Mutations in a nanobody designed against a Vibrionaceae universal stress protein

Target, universal stress protein from Vibrionaceae: MTYQHILVAVDLSEDSHILVGKGAALAEKLGAKLSLIHIDTNYAELYTGLIDINMAEAQYRMADHAQEQLQDLAKKANYPVTHTFVGSGDLSDEICNTIKQSDVDLMICGHHQDFWSKILSSTKQLINHTPVDLLMVPLH

Starting nanobody, numbered sequentially along the chain: EVQLVESGGGLVQAGGSLRLSCAASGSISSVKIAGWYRQAPGKQRVVVASINSDGSTAYSNSVKGRFTISRDNAKNTVYLQMNSLKPEDTAVYYCWLNYLSGFWYWGQGTQVTVSS

Predicted complex (target, then binder):
């Protein structure tokens, strides 16, 4: 049995298309499902339960913009994308929950994404808490 | 994974009322904040109402006093009661949820048309 569901984690930088392209090419060769995820770690710190409609709109606009960017990446992938996910907050919790809910068995991420660099450089928590294989792609 | 389906839109005369519903395919008990936004043709999307997990609400000035957002966790549904509707309220209305897990979900929209 080969990989059945590949999740590509992107930071929505210019290099995100490289990760999606690698994920799509691999998914096509394996007949696997392909999904994309973006998690804004700074977004959770801006949300503190404020009642102000302007803060609610700011949070909404940031998440909506991320979803548009993911959908644009999905359209350019040359392979069907099953799900796109937008999250904000602690990436280790968000990633683990997505893996458990979606039966993902391979995750693709970049070495130089701000979130991944922070997680991987300081701890092995993602590796110890994720039940999936990881493919790390060097990016500039 | 969570799907949101809006309903309750339609054509209504100015001064009338509509109640929009946003039914979630999963539990909303862990939703941190929910809201409604609208988009009129050729306009930017704007948030009109939000409701936090503690039940507190916020409204844009254009709808304050006329619209009421509420949630019913038992029915996994978020509502927007729209009273005293005006032609400028004509738009597609969308709900959105942000869960405590951090995930965001959006509905596909329901059309509201207010005739003069």
């Amino acid at each position: 049995m080969t990989y059945q569901h590949i999740l590509v984690a992107v930071d929505l930088s210019e290099d995100s298309h490289i990760l999606v392209g690698k994920g799509a090419a691999l998914a096509e060769k394996l007949g696997a499902k392909l999904s994309l995820i973006h998690i804004d770690t700074n977004y959770a710190e801006l949300y503190t339960g404020l009642i102000d409609i302007n803060m609610a709109e700011a949070q909404y606009r940031m998440a909506d913009h991320a979803q548009e960017q993911l959908q644009d990446l999905a359209k350019k992938a040359n392979y069907p994308v099953t799900h796109t996910f937008v999250g904000s907050g602690d990436l280790s919790d968000e990633i683990c929950n997505t893996i458990k809910q979606s039966d993902v068995d391979l995750m693709i991420c970049g070495h130089h994404q701000d979130f991944w660099s922070k997680i991987l450089s300081s701890t092995k928590q993602l590796i110890n808490h994720t039940p999936v294989d990881l493919l790390m792609v060097p990016l500039h | 994974e969570v799907q949101l389906v809006e309903s309750g839109g339609g054509l209504v005369q100015a001064g009338g009322s509509l109640r929009l519903s946003c039914a979630a395919s999963g539990s909303i008990s862990s939703v941190k904040i929910a809201g409604w936004y609208r988009q009129a043709p050729g306009k930017q999307r704007v948030v009109v109402a939000s409701i936090n997990s503690d039940g507190s609400t916020a409204y844009s000035n254009s709808v304050k006093g006329r619209f009421t957002i509420s949630r019913d966790n038992a029915k996994n549904t978020v509502y927007l009661q729209m009273n005293s509707l005006k032609p400028e309220d004509t738009a597609v209305y969308y709900c959105w949820l942000n869960y405590l897990s951090g995930f965001w979900y959006w509905g596909q929209g329901t059309q509201v048309t207010v005739s003069s």

All complexes were modeled, and the binding outcomes drawn from them are predictions rather than measurements.

1. The variant K32W/F103N altered the binder's CDR1, where K32 had no steady target contact, and CDR3, where F103 lay against target I37, F85 and E94. Adding the pair was predicted to make binding much weaker. The variant could not be placed reliably on the target. Losing an aromatic ring from a largely hydrophobic patch was a plausible cause, but the mutations were not separated.

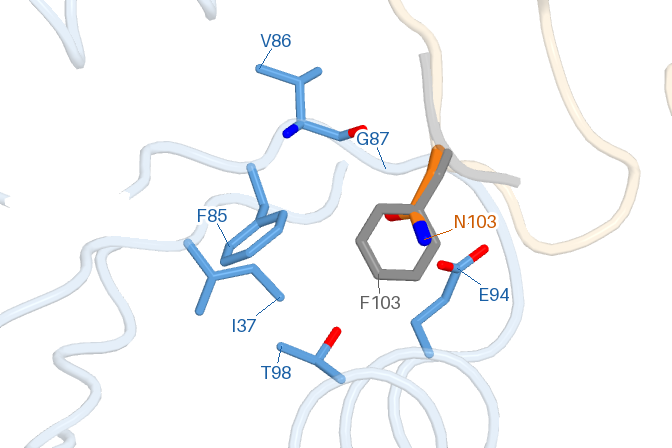
F103N overlaid on the earlier pose near target I37, F85 and E94, with the old side chain gray, the new one orange and target residues blue. Only one of the repeated predictions is pictured each time, with dashes for its possible hydrogen bonds; only those that persist from model to model count as bonds in the text.

2. I33L/N98L changed a CDR1 residue that grazed target A56 and a CDR3 residue that grazed target S88. The modeled effect on binding was unfavorable. No dependable pose emerged, leaving it unclear whether the altered branching at 33 or the lost amide at 98 mattered.

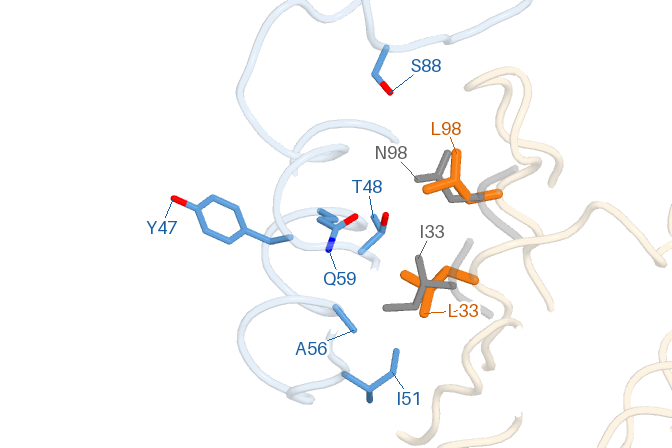
I33L/N98L with target Y47, A56, Q59 and S88.

3. N52W enlarged a CDR2 residue in faint contact with target G49 and I51. In the prediction, it appeared to hurt binding badly. The pose was uncertain, although a bulky indole may have been hard to accommodate beside this target loop.

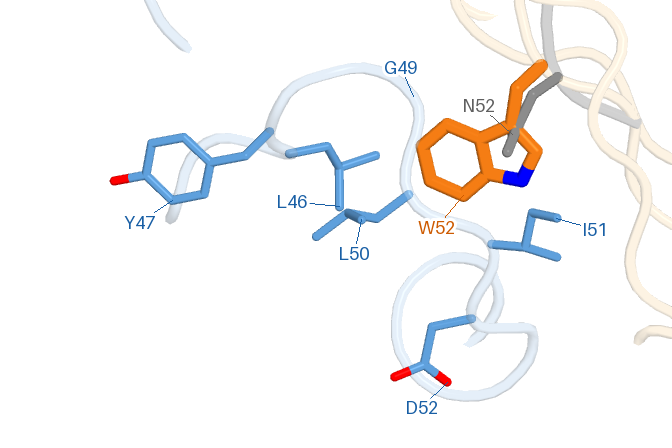
N52W with target G49, L50 and I51.

4. Y59D/S101H replaced CDR2 Y59, which brushed target I53, and CDR3 S101, which brushed target E94. Predicted binding was better than that of the running best, and both mutations were carried forward. D59 remained peripheral, whereas H101 rested against target D90 and hydrogen-bonded to its backbone. Binder I33 and F103 also gained packing with target A56 and G87, respectively. The contacts suggested a contribution from histidine, but neither mutation was tested alone.

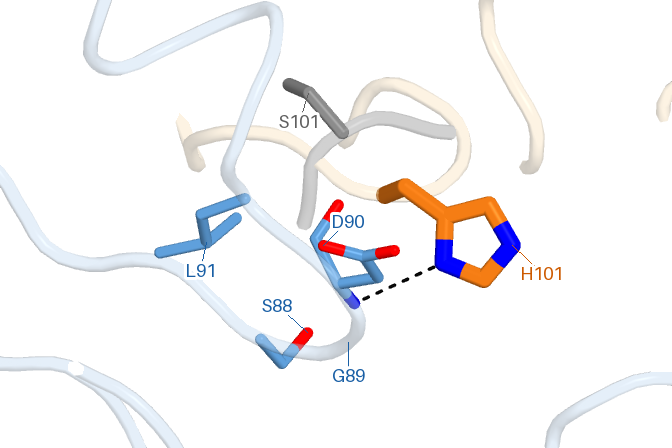
S101H with target S88, G89, D90 and L91, the old binder overlaid on the new pose.

5. N52A/N98L removed two binder amides. In the running best, N52 lay against target L50 and hydrogen-bonded to the backbone of target I51, while N98 only skimmed target S88. Together the mutations were computed to harm binding severely, and no reliable pose was found. Alanine could not have kept the side-chain hydrogen bond, though N98L might also have contributed.

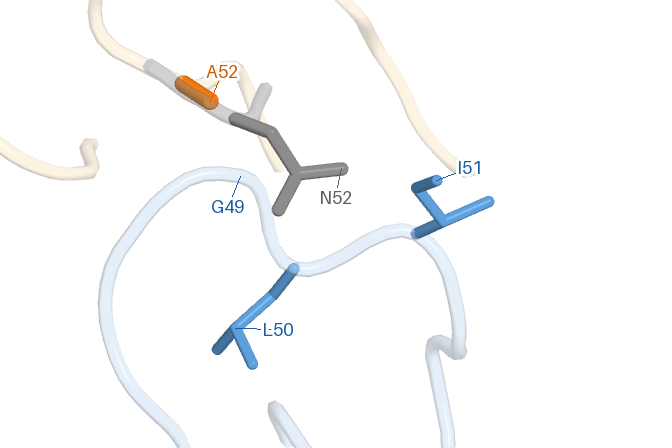
N52A with target G49, L50 and I51.

6. W96I shrank a CDR3 residue that sat against target Y60. By the model's reckoning, this variant was a stronger binder than the running best, which it replaced. I96 kept the contact. Binder I33 now reached target Y60, while binder Y37 and W106 lost their packing with it. Binder K32 gained a salt bridge to target E45 and a hydrogen bond to target Q59. The smaller hydrophobic side chain may have let CDR1 settle closer to the target helix.

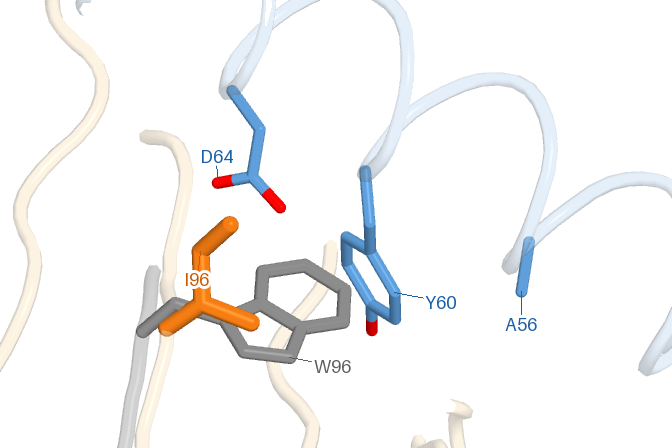
W96I with target A56, Y60 and D64.

7. F103I replaced the binder ring then nestled among target I37, F85, L91 and E94. The mutation was expected to weaken binding greatly. I103 retained packing only with F85, and its backbone hydrogen-bonded to E94. Binder K32 also lost its bonds to target E45 and Q59. Hydrophobicity alone seemed insufficient, probably because isoleucine lacked the reach and flat face of a ring.

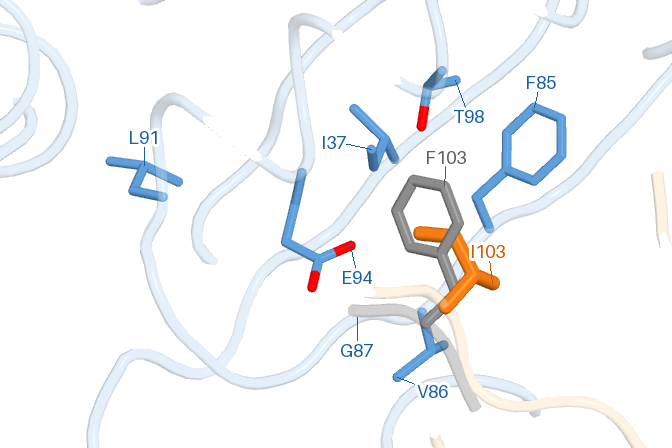
F103I with target I37, F85, L91 and E94.

8. I33V shortened a CDR1 side chain that spanned target A56 and Y60. Its predicted effect was strongly unfavorable. V33 kept Y60 but lost A56, and neighboring binder K32 lost its hydrogen bond to target Q59. Removing a single carbon apparently loosened a close fit against the helix.

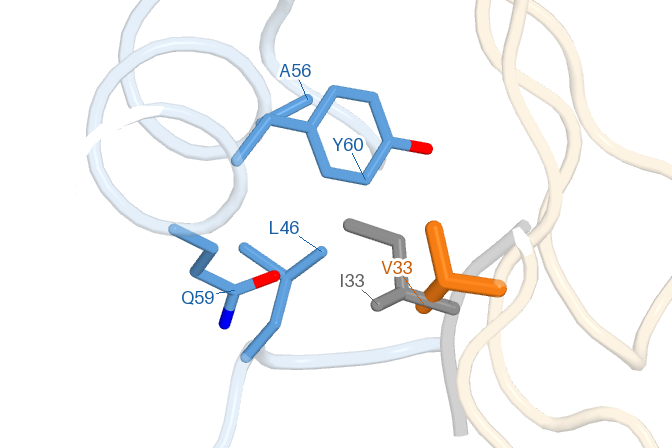
I33V with target A56, Q59 and Y60.

9. F103G deleted the binder side chain that contacted target I37, F85, L91 and E94. This appeared very damaging to modeled binding. No trustworthy pose resulted. Glycine would presumably have left the patch uncovered and made CDR3 more flexible.

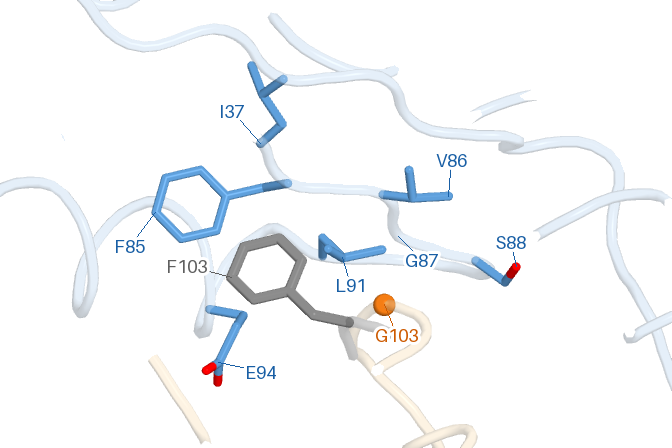
F103G overlaid on the earlier pose near target I37, F85, L91 and E94.

10. K32R exchanged the CDR1 lysine that formed a salt bridge with target E45 and a hydrogen bond with target Q59. Computed binding surpassed that of the running best, and the mutation was retained. R32 kept the bond to Q59 and gave up the salt bridge, lying instead against target L46 and Y47. Its longer side chain and flat guanidinium group probably offered this loop more packing surface.

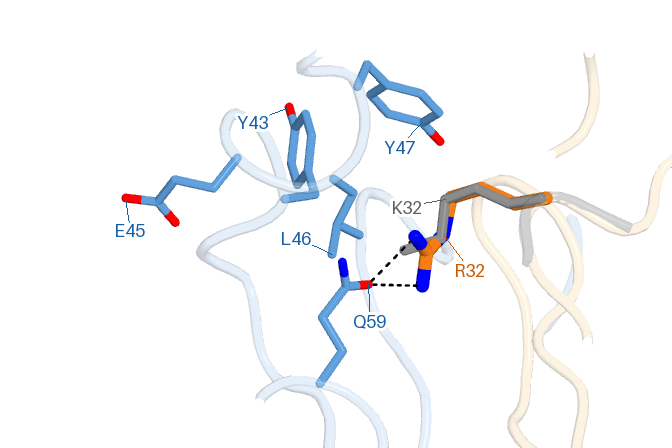
K32R with target E45, L46, Y47 and Q59.

11. F103E put a carboxylate in place of the binder ring that met target I37, F85, L91 and E94. It was predicted to impair binding heavily, and the pose could not be established. A negative charge was likely ill-suited to both the nonpolar residues and the acidic E94.

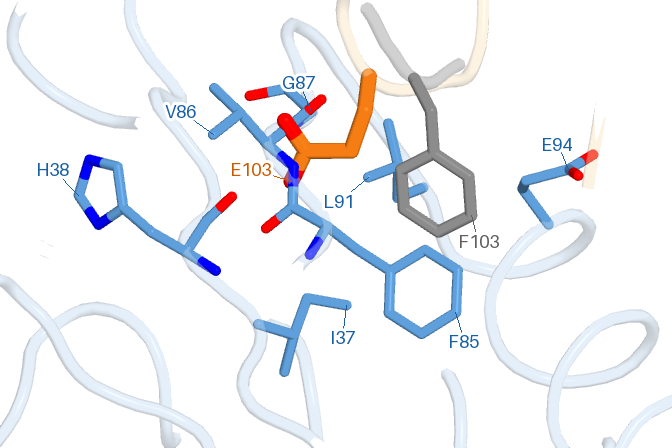
F103E overlaid on the earlier pose near target I37, F85, L91 and E94.

12. H101Y replaced the CDR3 histidine that touched target Y43 and D90 and hydrogen-bonded to the D90 backbone. The model rated this variant a weaker binder than the running best. Y101 still met D90 but lost both Y43 and the hydrogen bond, although binder F103 gained contact with target V86 and G87. Tyrosine probably could not position a polar group where the compact imidazole had.

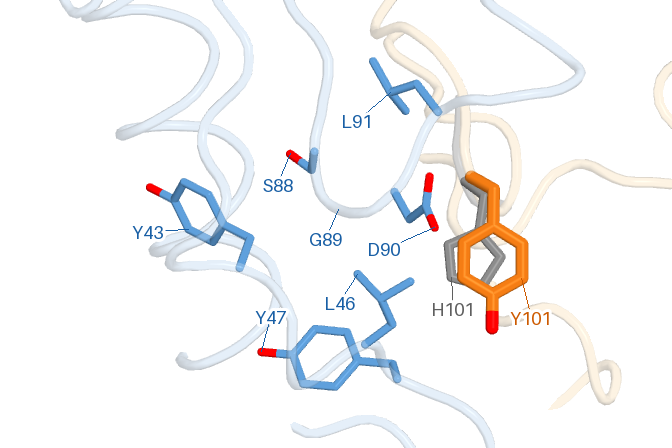
H101Y with target Y43, D90 and L91.

13. F103Y added a hydroxyl to the binder ring seated against target I37, F85, L91 and E94. The addition was expected to leave binding about the same, and F103 was kept. Y103 preserved those contacts and hydrogen-bonded to target T98. The ring seemed to be what mattered, with the new bond perhaps only repaying the cost of removing water from the hydroxyl.

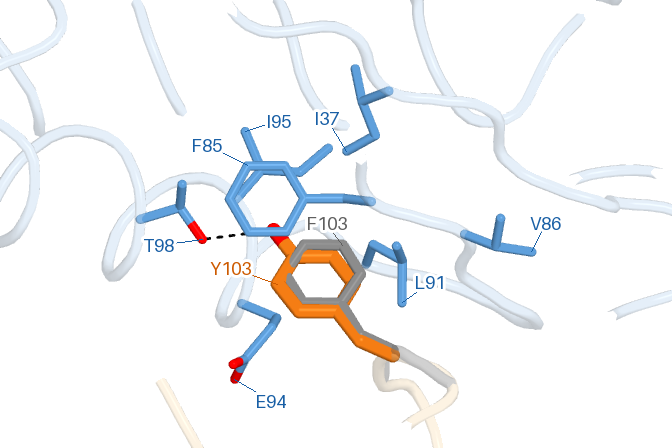
F103Y with target I37, F85, L91, E94 and T98.

14. I33W enlarged the CDR1 residue lying across target A56 and Y60. The computed effect was highly unfavorable. W33 touched only A56, and target Y60 lost its hydrogen bonds to binder S50 and to the backbone of binder A34 and G35. The indole likely disturbed the seating of Y60. Together with I33V, this suggested a narrow size tolerance.

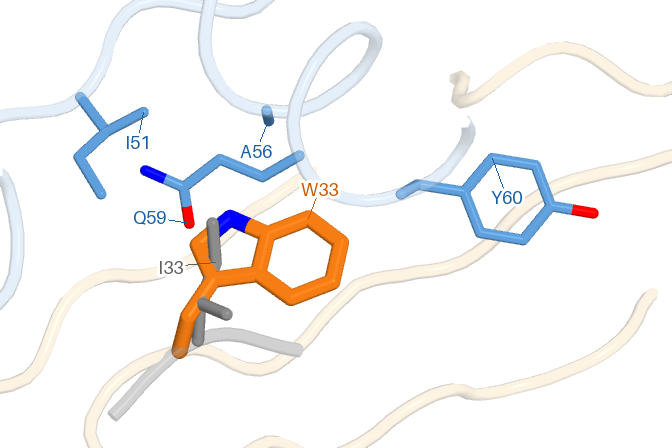
I33W with target A56, Q59 and Y60.

15. S56R lengthened a CDR2 residue at the fringe of target G49 and I51. It appeared neutral for predicted binding and was not carried forward. R56 only grazed target G49, L50 and I51, which presumably offered its charge no partner.

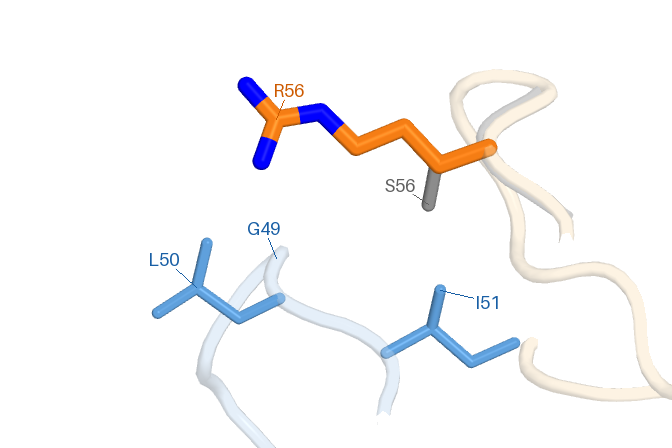
S56R with target G49, L50 and I51.

16. S30N/F103Y combined a mutation at CDR1 S30, which had no persistent target contact, with one at F103, which met target I37, F85, L91 and E94. Modeled binding was far worse than that of the running best. The pose shifted, leaving Y103 with only F85. Binder S50 lost its hold on target Y60, and binder H101 its packing with target D90. Since F103Y alone had been neutral, S30N or the combination was implicated, but N30 made no steady contact to explain why.

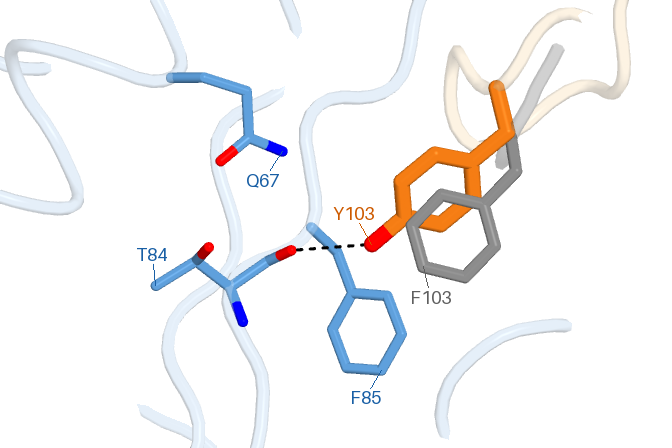
F103Y with target Q67, T84 and F85, the old binder overlaid on the new pose.

17. H101K replaced the binder imidazole that contacted target Y43 and D90 and bonded to the D90 backbone. It was predicted to hurt binding. K101 only brushed target D90, L91 and E94, forming no salt bridge despite the nearby acids. As with tyrosine, the loss of histidine's fit and hydrogen bond was the likely reason.

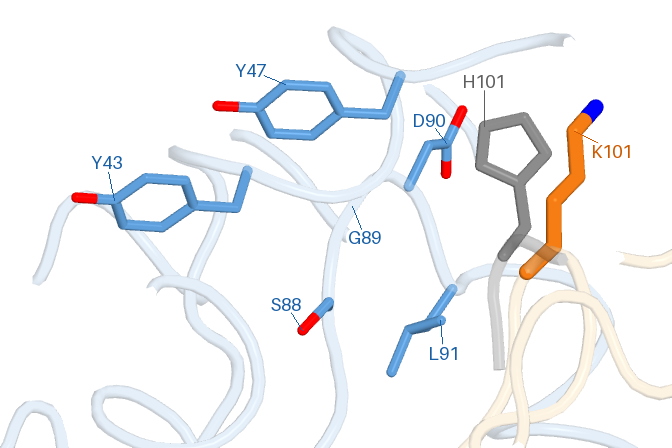
H101K with target Y43, D90 and L91.

The best design overall was the variant from paragraph 10, carrying K32R/Y59D/W96I/S101H. It had a confidently modeled interface and was predicted to bind far better than the starting nanobody.

Final sequence: EVQLVESGGGLVQAGGSLRLSCAASGSISSVRIAGWYRQAPGKQRVVVASINSDGSTADSNSVKGRFTISRDNAKNTVYLQMNSLKPEDTAVYYCILNYLHGFWYWGQGTQVTVSS

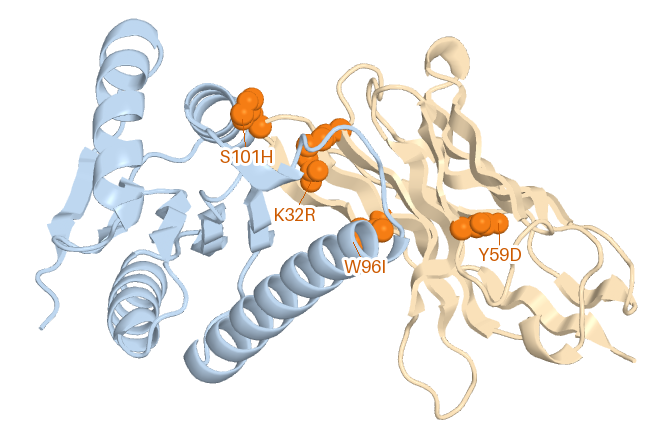
The final complex, with the target pale blue, the binder pale orange and side chains that differ from the start as orange spheres.

The predictions favored a closely fitted site for target Y60, lined by binder I33, V47, S50 and I96, with hydrogen bonds from S50 and the A34 and G35 backbone. Isoleucine was preferred to valine or tryptophan at 33, and to tryptophan at 96. Nearby, arginine at binder position 32 was favored for reaching target L46, Y47 and Q59.

In CDR3, the predictions favored phenylalanine or tyrosine at 103 against target I37, F85, L91 and E94, and histidine at 101 beside target Y43 and D90. Binder G102 and W104 paired through their backbones with target S88 and V86, W104 and W106 covered the helix around target A63, and binder R45 formed a salt bridge with target D64. These supporting positions were never varied.

The models argued against nonaromatic residues at binder position 103, tyrosine or lysine at 101, and tryptophan in place of N52, whose small amide could bond to the target's loop backbone. Extra length and charge at the peripheral binder position 56 brought no predicted gain.